A small protein with a highly charged surface poses a chemical problem for an antibody: burying a lysine or glutamate costs hydration, and the nonpolar surface that could repay that cost is scarce. The copper chaperone CopZ is such a target, with helices and loops that mix charged side chains with small residues such as alanine and glycine.

CopZ sequence: MAEATLQVEGMTCNHCKMSVEKALRGLEGITAVAVDLAAKTAHVTYDPAKVNLEAMKKAVAEAGYEVK

Starting antibody Fv: VH: QVQLPESGPRLVKPSETLSLTCSVSGELDEDDIELFTWIRQHPGKGLEWIGNIFLHGLTFYSPSLKTRLTISIDTSKNQFYLRLNSATAADTAVYYCARRIVLFNGGSSDVKIKEVWGQGTTVTVSS VL: DIVMTQSPLSLPVTPGEPASISCRSSQSELDSNGLILRDWYLQKPGQSPQLLIYLNSDRFSGVPDRFSGSGSGTYFTLKISRVEAEDVGVYYCMQSRNRRRTFGQGTKVEIK

The predicted pose of the binder on its target:
């Protein structure tokens, strides 16, 4: 298991947090997602054999946000 | 079958508001990520992105139209809207709506999508 | 203020031959941490645009495998390995950056 902290632009409300969480949890290989709205981060625990950072960035982008 | 019919007045007078409705067939799924987009095409020209709205409320506008533009959605009616104030002849175009759905794939690490476009509606701004 | 420049603007083709369309973004040295998403559309005569390629290189459902997308940085391409008569129309690239979307001016593909 690997961990990553994503800096996510555009999150301003609880609805934004939920959308980012949903996008990331929709990917196979993600085992945990914790969004910190104040820090504008998403902490992700994942299986690197199943999912990578590019897939996570694409999912967040399709939800309308941007990983820095 | 047309899944995203665009509707609204086909003739708009200068300085008035151009208003269009896009009707979504089927059920909106609040558990999905859904994106609704307005695009226009001027006579003999290419595609121009107007703006979009996500089902969860996040909205983005073309910078050149932003000061006159409102995009909104009414989930109880399965409709989303384009409102462009202070219309001019330069707003004459075919207007399209489009819907993109991010599909949650149980067991997949890839992002997949579904996308549908309306057939387009011609709006003429003329006195 | 992003400008997307397509090349060529007109592309006469012979069926069975390959074709390539390029698109270049006016933004060059962008934030390296940002993801740039690229789509390709075809608008056949008298029709609404239809999605061919999304997320840089993924083929949309039902799109034949003769279509492929690739590229990096400010430059990306659509390739058709064997053009067919049904492929005529206007092709548009589209790029999403900073949650704004910009279309190229279009490439008209027609049979010689």
């Amino acid at each position: 298991m690997a961990e990553a902290t994503l800096q996510v632009e555009g999150m301003t409300c609880n609805h934004c947090k939920m959308s980012v969480e949903k996008a990331l949890r929709g990917l196979e290989g993600i085992t945990a997602v914790a969004v910190d709205l104040a820090a504008k981060t998403a902490h992700v625990t994942y299986d690197p054999a199943k999912v990578n950072l590019e897939a996570m960035k694409k999912a967040v982008a399709e939800a309308g946000y941007e990983v820095k | 079958q047309v899944q995203l019919p665009e509707s609204g007045p086909r003739l708009v007078k200068p300085s008035e508001t151009l208003s269009l409705t896009c009707s979504v067939s089927g059920e909106l799924d609040e558990d999905d990520i859904e994106l609704f987009t307005w695009i226009r095409q001027h006579p003999g020209k290419g595609l121009e992105w107007i703006g979009n709205i996500f089902l969860h409320g996040l909205t983005f506008y073309s910078p050149s139209l932003k000061t006159r533009l409102t995009i909104s959605i009414d989930t109880s009616k399965n409709q989303f809207y384009l409102r462009l104030n202070s219309a001019t002849a330069a707003d004459t175009a075919v207007y399209y709506c489009a819907r993109r759905i991010v599909l949650f794939n149980g067991g997949s690490s890839d992002v997949k999508i579904k996308e549908v476009w309306g057939q387009g509606t011609t709006v003429t701004v003329s006195s | 203020d992003i400008v997307m420049t397509q090349s060529p603007l007109s592309l006469p083709v012979t069926p069975g031959e390959p074709a390539s369309i390029s698109c270049r973004s006016s933004q060059s040295e962008l934030d390296s941490n940002g993801l740039i998403l690229r789509d390709w559309y075809l608008q056949k005569p008298g029709q609404s645009p239809q999605l061919l390629i999304y997320l840089n290189s993924d083929r949309f459902s039902g799109v034949p495998d003769r279509f492929s997308g690739s590229g990096s940085g400010t430059y990306f391409t659509l390739k058709i390995s064997r053009v067919e008569a049904e492929d005529v129309g206007v092709y548009y690239c589209m790029q999403s950056r900073n949650r704004r979307r910009t279309f190229g001016q279009g490439t008209k593909v027609e049979i010689k």

All structures and binding effects here are computed and would need to be confirmed by experiment. Numbering is sequential along each chain. Antibody residues are marked HC (heavy chain) or LC (light chain), and unmarked residues belong to CopZ. Each round mutates the template, the best design so far, and is compared with it.

Round 1 changes LC Gly34 to Ser in CDR-L1, where the glycine only grazes Glu66 and Val67. The variant ranks far higher and becomes the template. The serine forms a hydrogen bond to Glu66, and nearby LC Ile36 now packs against the same glutamate. A small hydroxyl suits a carboxylate partner and probably helps anchor this loop, although HC contacts also rearrange.

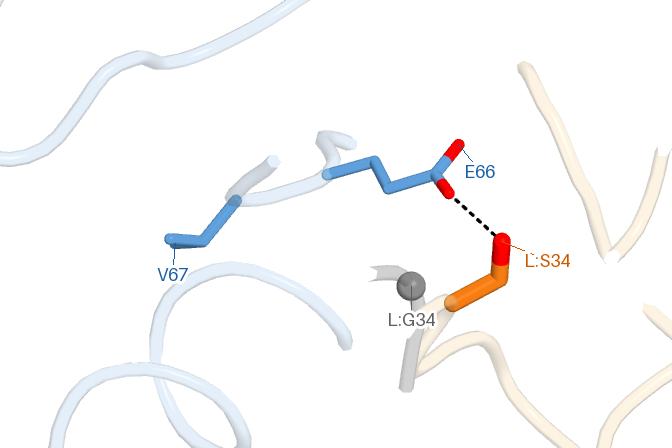
LC Gly34 to Ser beside Glu66 and Val67, with the old residue in gray, the new side chain in orange and CopZ residues in blue. The close-ups each come from a single predicted structure, whose polar contacts are dashed; some don't hold up in repeat predictions, and the text doesn't count them.

Round 2 combines HC Ile33 to Leu, HC Glu34 to Gln and HC Gly107 to Leu. The isoleucine, in CDR-H1, rests against Lys22, Ala23 and Ala63; the glutamate has no lasting contact, and the glycine, in CDR-H3, brushes Glu28. Computed binding goes down, and the template is kept. HC Leu33 retains only Ala63, while the other new residues add no direct contact. A poorer fit at HC position 33 is plausible, but the mutations are not separated.

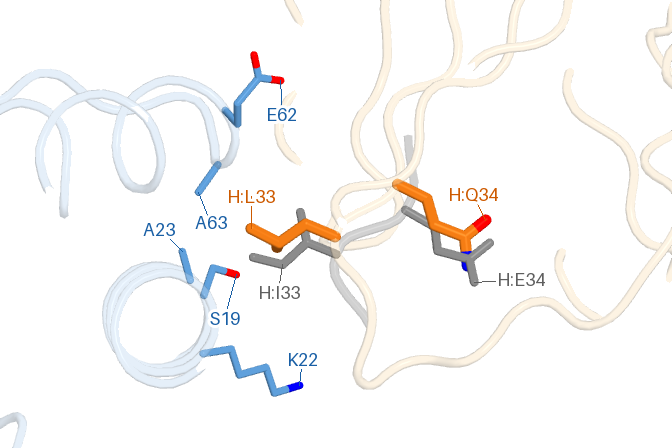
HC Ile33 to Leu and HC Glu34 to Gln, shown with Lys22, Ala23 and Ala63.

Round 3 introduces HC Val102 to Asn, LC Leu35 to Val and LC Leu55 to Asp. The original side chains lie, respectively, against Glu62, against Lys57 and Lys58, and against Lys58 and Glu62. Predicted binding is greatly reduced, so none is retained. LC Val35 adds Ala61 and LC Asp55 forms a salt bridge with Lys58, but the aspartate also sits near the like charge of Glu62. HC Asn102 hardly reaches Glu62, the pose moves, and HC Arg100 loses its salt bridge to that residue. Repulsion and lost packing may both contribute.

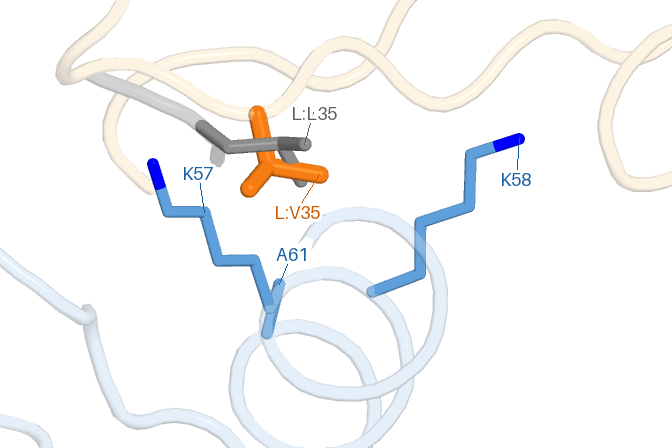
LC Leu35 to Val, shown with Lys57, Lys58 and Ala61.

Round 4 makes the single mutation HC Ile33 to Val, at the residue touching Lys22, Ala23 and Ala63. This design ranks lower and is set aside. Valine keeps Ala63 alone. It shares the branching of isoleucine but has one carbon fewer, apparently too little to span the two helices.

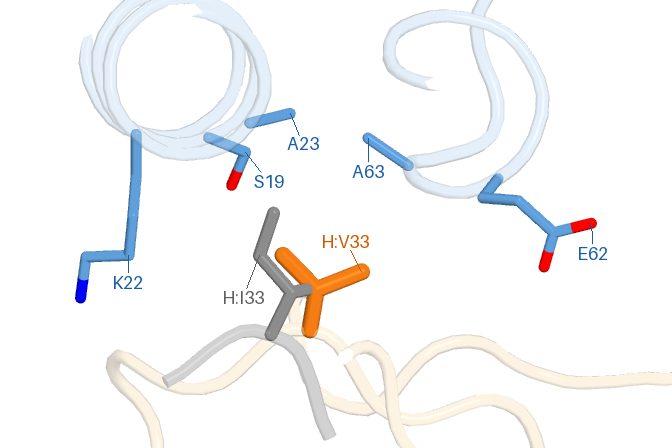
HC Ile33 to Val among Lys22, Ala23 and Ala63.

In round 5, HC Asp32 to Phe replaces a CDR-H1 residue that only skims Lys22. Predicted binding is reduced, and the aspartate stays. The ring finds no new partner, and LC Leu37 loses its contacts with Ala61 and Glu62. The local contacts do not explain the result.

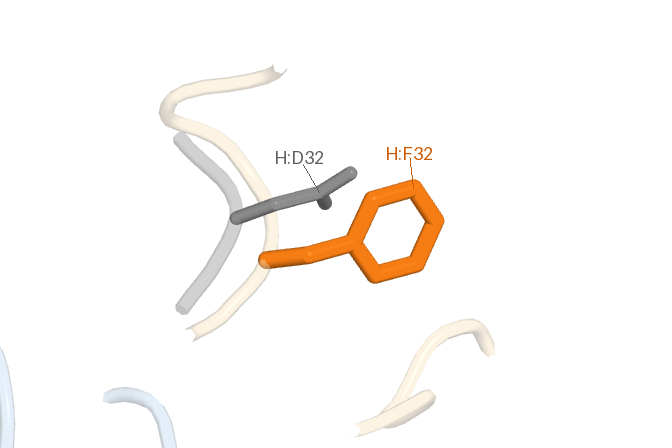
HC Asp32 to Phe, with no CopZ residue near enough to be drawn.

Round 6 brings together HC Ser109 to Pro, LC Leu55 to Lys and LC Arg99 to His. The serine donates a hydrogen bond to the Lys50 backbone, and the leucine covers Lys58 and Glu62. The arginine, in CDR-L3, lies against Gly64 and Tyr65 and hydrogen-bonds to Tyr65 and the Gly10 backbone. The variant ranks far lower and is dropped. No reliable binding mode emerges, so its contacts cannot be read. Proline lacks a hydrogen-bond donor and lysine could repel Lys58, but the cause is unresolved.

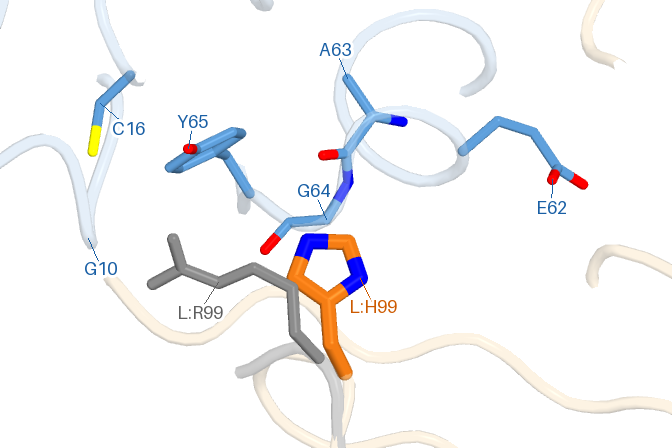
LC Arg99 to His, with the variant overlaid on the template's pose near Gly10, Gly64 and Tyr65.

Round 7 tests HC Ile33 to Ala, again at the contact with Lys22, Ala23 and Ala63. Computed binding goes down sharply, and isoleucine remains. The methyl group makes only glancing contact with Glu62 and Ala63. Taken with the smaller loss for valine, this suggests that the position depends on nonpolar bulk to fill the space over the target's alanines.

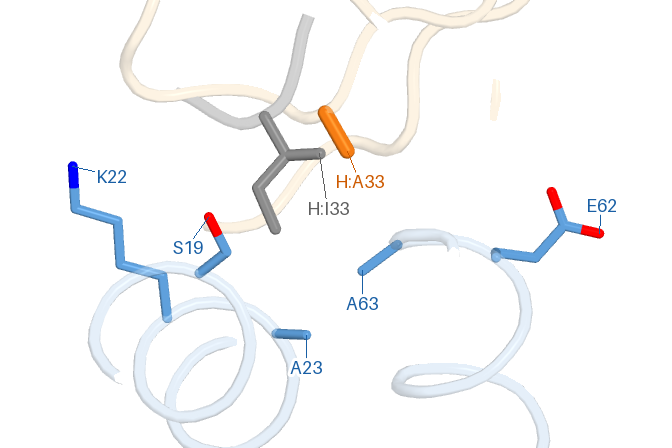
HC Ile33 to Ala, shown with Ala23, Glu62 and Ala63.

Round 8 comprises HC Ser108 to Val, LC Asn33 to Arg and LC Ser34 to Gly. HC Ser108 pairs backbone to backbone with Glu28, LC Asn33 grazes Val67, and LC Ser34 hydrogen-bonds to Glu66. The combination ranks much lower and is discarded. The bonds to Glu28 and Glu66 disappear, and the arginine merely brushes Lys68. Undoing the round 1 mutation probably explains part of the loss, though the other mutations may add to it.

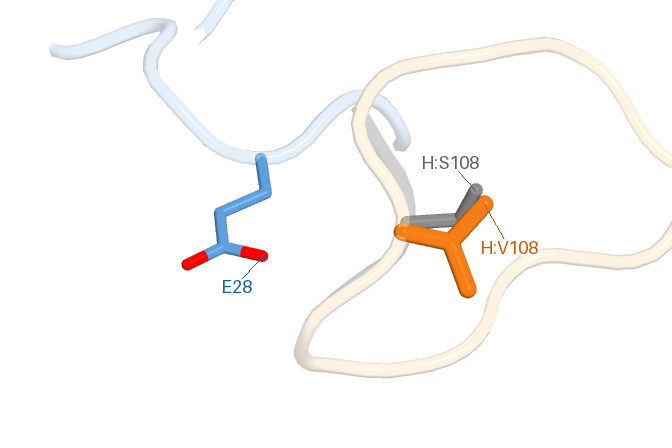
HC Ser108 to Val beside Glu28.

Round 9 applies HC Leu58 to Arg in CDR-H2, with HC Val102 to Leu and HC Val111 to Pro in CDR-H3. The leucine has no persistent contact in the template, HC Val102 touches Glu62, and HC Val111 touches Lys58 and Ala59. Predicted binding is improved, and all three mutations enter the template. HC Arg58 hydrogen-bonds to the Gly64 backbone and lies against Tyr65. HC Leu102 extends its packing to Ala23, and HC Pro111 adds Leu27 and Ala55. Together they seem to fill the site better, despite the loss of a salt bridge between LC Arg97 and Glu66, but their individual shares are unknown.

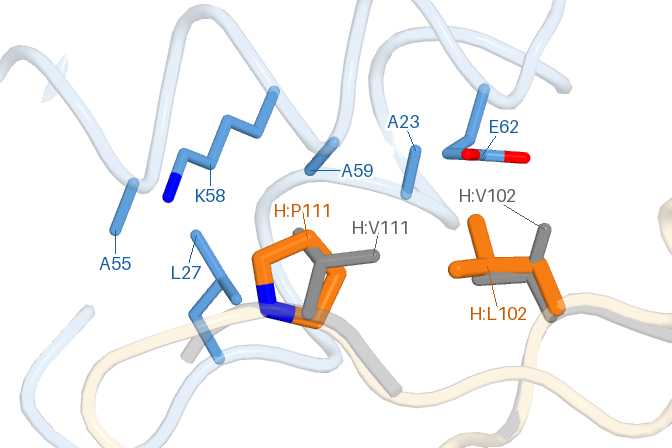
HC Val111 to Pro and HC Val102 to Leu, shown with Ala23, Leu27, Ala55, Lys58, Ala59 and Glu62.

Round 10 changes HC Phe104 to Leu, where the CDR-H3 ring lies on Lys22 and Gly26. Computed binding goes up, making this the new template. Leucine keeps only Lys22, but HC Ser109 gains packing against Glu28 and Val51, while HC Asp110 loses a salt bridge to Lys58. The smaller side chain may let the rest of the loop settle more closely.

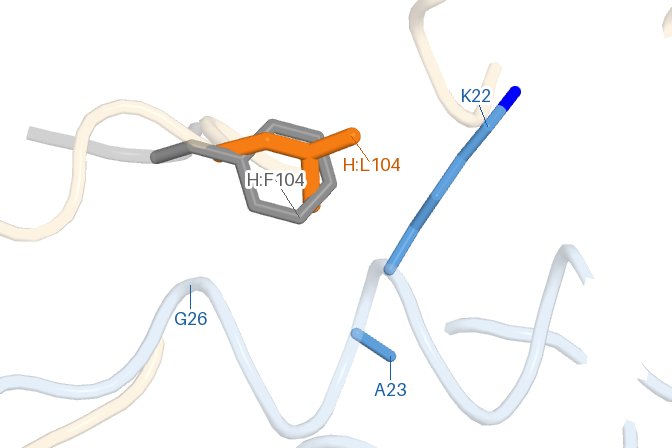
HC Phe104 to Leu near Lys22, Ala23 and Gly26.

In round 11, LC Arg99 to Asn alters a residue whose contact is by now limited to Gly64. The design ranks about level with the template, which is kept. Asparagine preserves that packing and adds a hydrogen bond to the Gly64 backbone, while HC His56 loses contact with His15. These changes may offset each other, and a positive charge appears dispensable here.

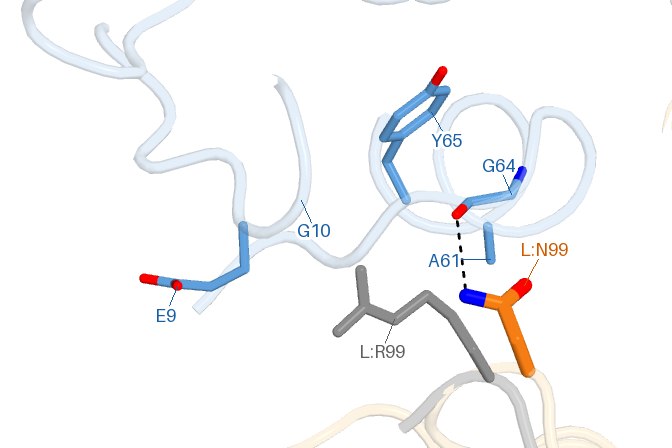
LC Arg99 to Asn, shown with Gly10, Gly64 and Tyr65.

Round 12 combines HC Ile33 to Phe, HC Gly107 to Tyr and HC Pro111 to Tyr. The isoleucine now contacts Ser19, Ala23 and Ala63, the glycine skims Gly26 and Glu28, and the proline nestles against Leu27, Ala55, Lys58 and Ala59. Predicted binding is greatly reduced, and the mutations are not adopted. The complex has no dependable modelled arrangement. Aromatic rings may be too large for the closely packed positions, although no one mutation can be blamed.

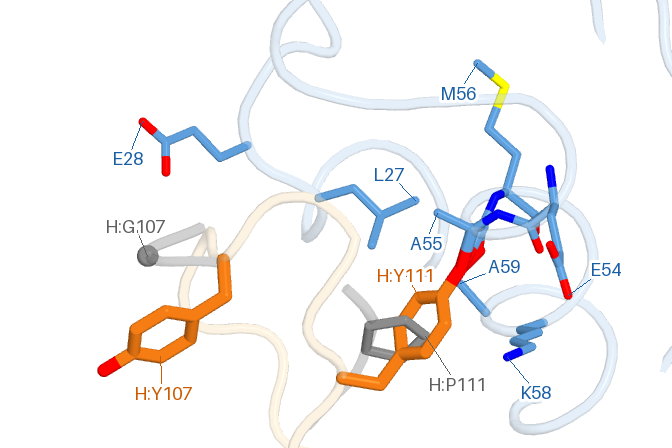
HC Pro111 to Tyr and HC Gly107 to Tyr, shown with Leu27, Glu28, Ala55, Lys58 and Ala59.

Round 13 makes LC Phe60 to Tyr at a CDR-L2 position with no regular target contact. Predicted binding is essentially unchanged, and phenylalanine is retained. The tyrosine also stays clear of CopZ, so its hydroxyl presumably has nothing to add.

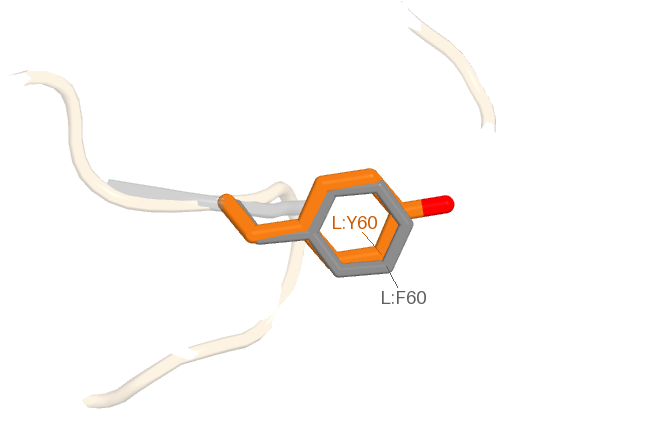
LC Phe60 to Tyr, with no CopZ residue within drawing range.

Round 14 introduces LC Ser96 to Leu in CDR-L3, where the serine does not consistently touch CopZ. The ranking scarcely moves, and the template stands. Leucine just reaches Ala61, and LC Ser34 gains a hydrogen bond to Lys68. The added bulk probably buries too little surface to matter.

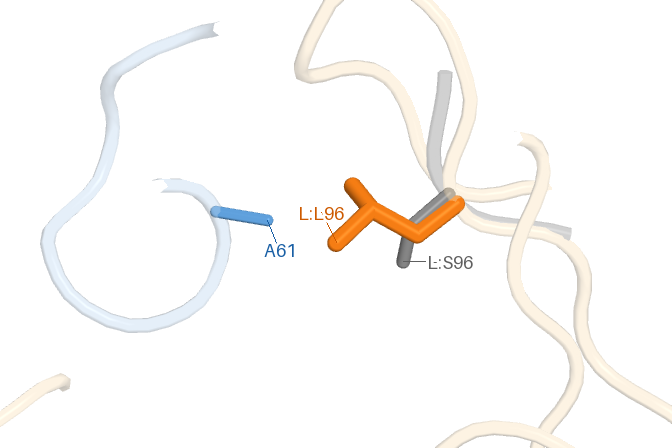
LC Ser96 to Leu near Ala61.

Round 15 changes HC Asp31 to Glu, at a CDR-H1 residue in marginal contact with Lys22. Computed binding holds about steady, so the aspartate is kept. The longer acid still only grazes the lysine, consistent with a neutral exchange at the edge of the site.

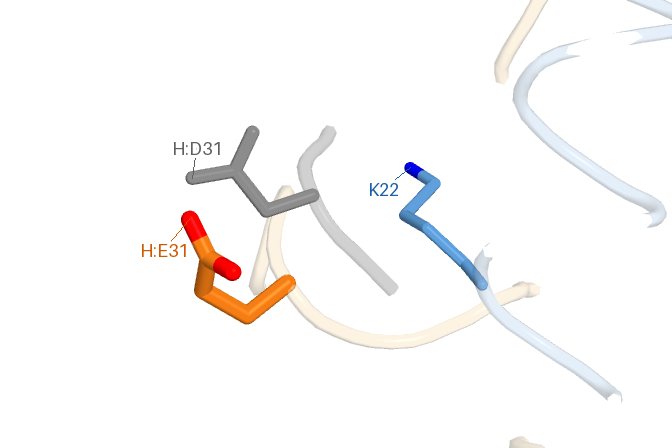
HC Asp31 to Glu near Lys22.

In round 16, HC Leu102 to Ser replaces the side chain lying on Ala23 and Glu62. The variant ranks far lower and is not carried forward. Serine hydrogen-bonds to Glu62 but gives up the packing, and HC Ser109 loses its contacts with Glu28, Lys50 and Val51. The new polar bond apparently cannot replace nonpolar contact that may also support the loop.

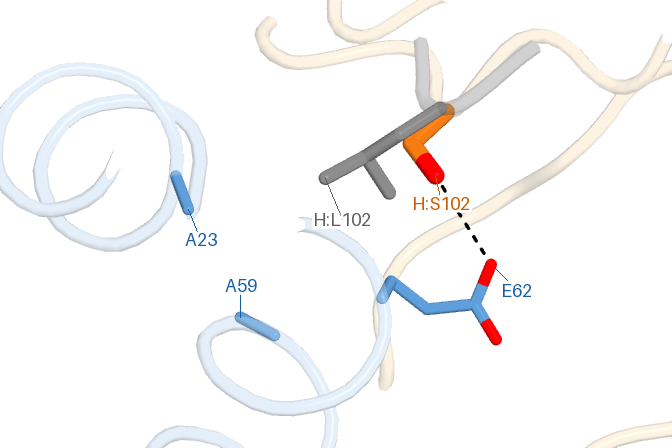
HC Leu102 to Ser, shown with Ala23, Ala59 and Glu62.

Round 17 tests HC Leu102 to Ile at the same contact with Ala23 and Glu62. Computed binding goes down steeply, and leucine stays. Isoleucine touches Glu62 but misses Ala23, as valine did earlier, and HC Pro111 loses Ala55. Since leucine and isoleucine are isomers, shape is the likely cause: branching farther from the backbone seems to let leucine reach both helices.

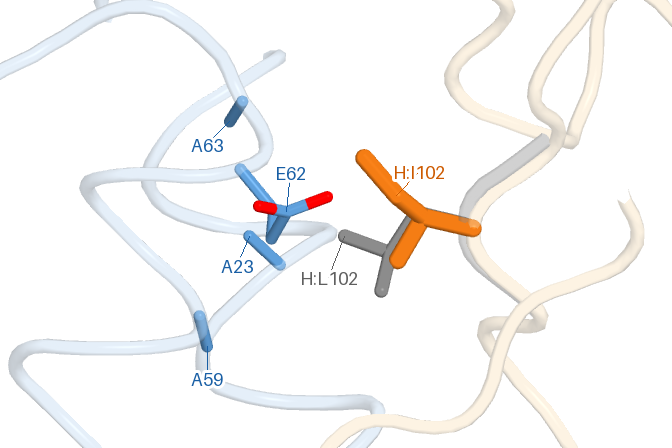
HC Leu102 to Ile among Ala23, Ala59, Glu62 and Ala63.

Round 18 makes HC Glu30 to Ile in CDR-H1, where the glutamate lightly touches Lys22. Predicted binding shows no clear change, leaving the template in place. Isoleucine only brushes His15, while HC Asp31 forms a salt bridge with Lys22. This peripheral position appears tolerant of quite different chemistry.

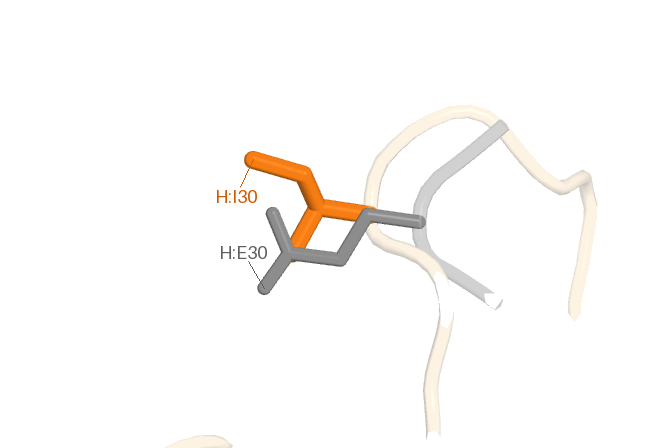
HC Glu30 to Ile, with no CopZ residue close enough to appear.

The best design is the round 10 template, which carries LC Gly34 to Ser, HC Leu58 to Arg, HC Val102 to Leu, HC Phe104 to Leu and HC Val111 to Pro. It ranks far higher than the starting antibody, and its interface is predicted with confidence.

Final sequence: VH: QVQLPESGPRLVKPSETLSLTCSVSGELDEDDIELFTWIRQHPGKGLEWIGNIFLHGRTFYSPSLKTRLTISIDTSKNQFYLRLNSATAADTAVYYCARRILLLNGGSSDPKIKEVWGQGTTVTVSS VL: DIVMTQSPLSLPVTPGEPASISCRSSQSELDSNSLILRDWYLQKPGQSPQLLIYLNSDRFSGVPDRFSGSGSGTYFTLKISRVEAEDVGVYYCMQSRNRRRTFGQGTKVEIK

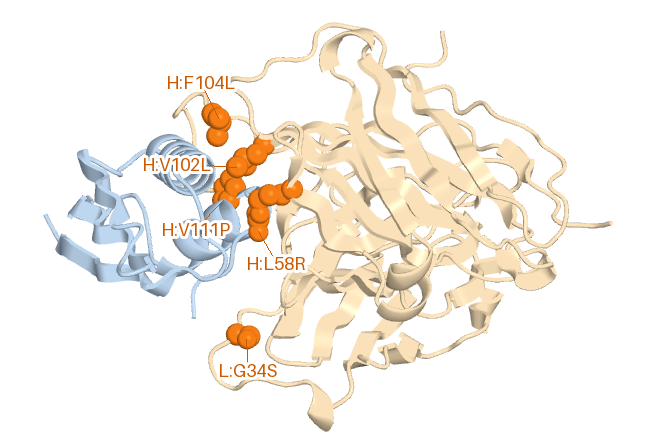
The whole final complex, with CopZ in pale blue, the antibody in pale orange and side chains that differ from the start as orange spheres.

For this target, the predictions favor closely fitted aliphatic side chains on the helical face. The clearest cases are isoleucine at HC position 33, over Ala23 and Ala63, and leucine at HC position 102, between Ala23 and Glu62. Leucine is also preferred to phenylalanine at HC position 104, against Lys22. HC Pro111 fits the patch around Leu27 and Ala59, and LC Leu55 covers Lys58 and Glu62, though neither is tested alone.

Polar contacts surround this packing. The best supported is the hydrogen bond from LC Ser34 to Glu66. The model also pairs HC Arg100 with Glu62, HC Arg58 with the Gly64 backbone, and the HC loop from Gly106 to Ser109 with the backbones of Gly26, Glu28 and Lys50.

The predictions argue against shortening HC Ile33, or replacing HC Leu102 with serine or even isoleucine. Less certainly, since these mutations come in groups, they discourage charge at LC position 55 and aromatic rings at the tightly packed positions. Mutations at the margins bring no computed gain, and a new hydrogen bond or salt bridge is no assurance of better predicted binding when it displaces well-fitted packing.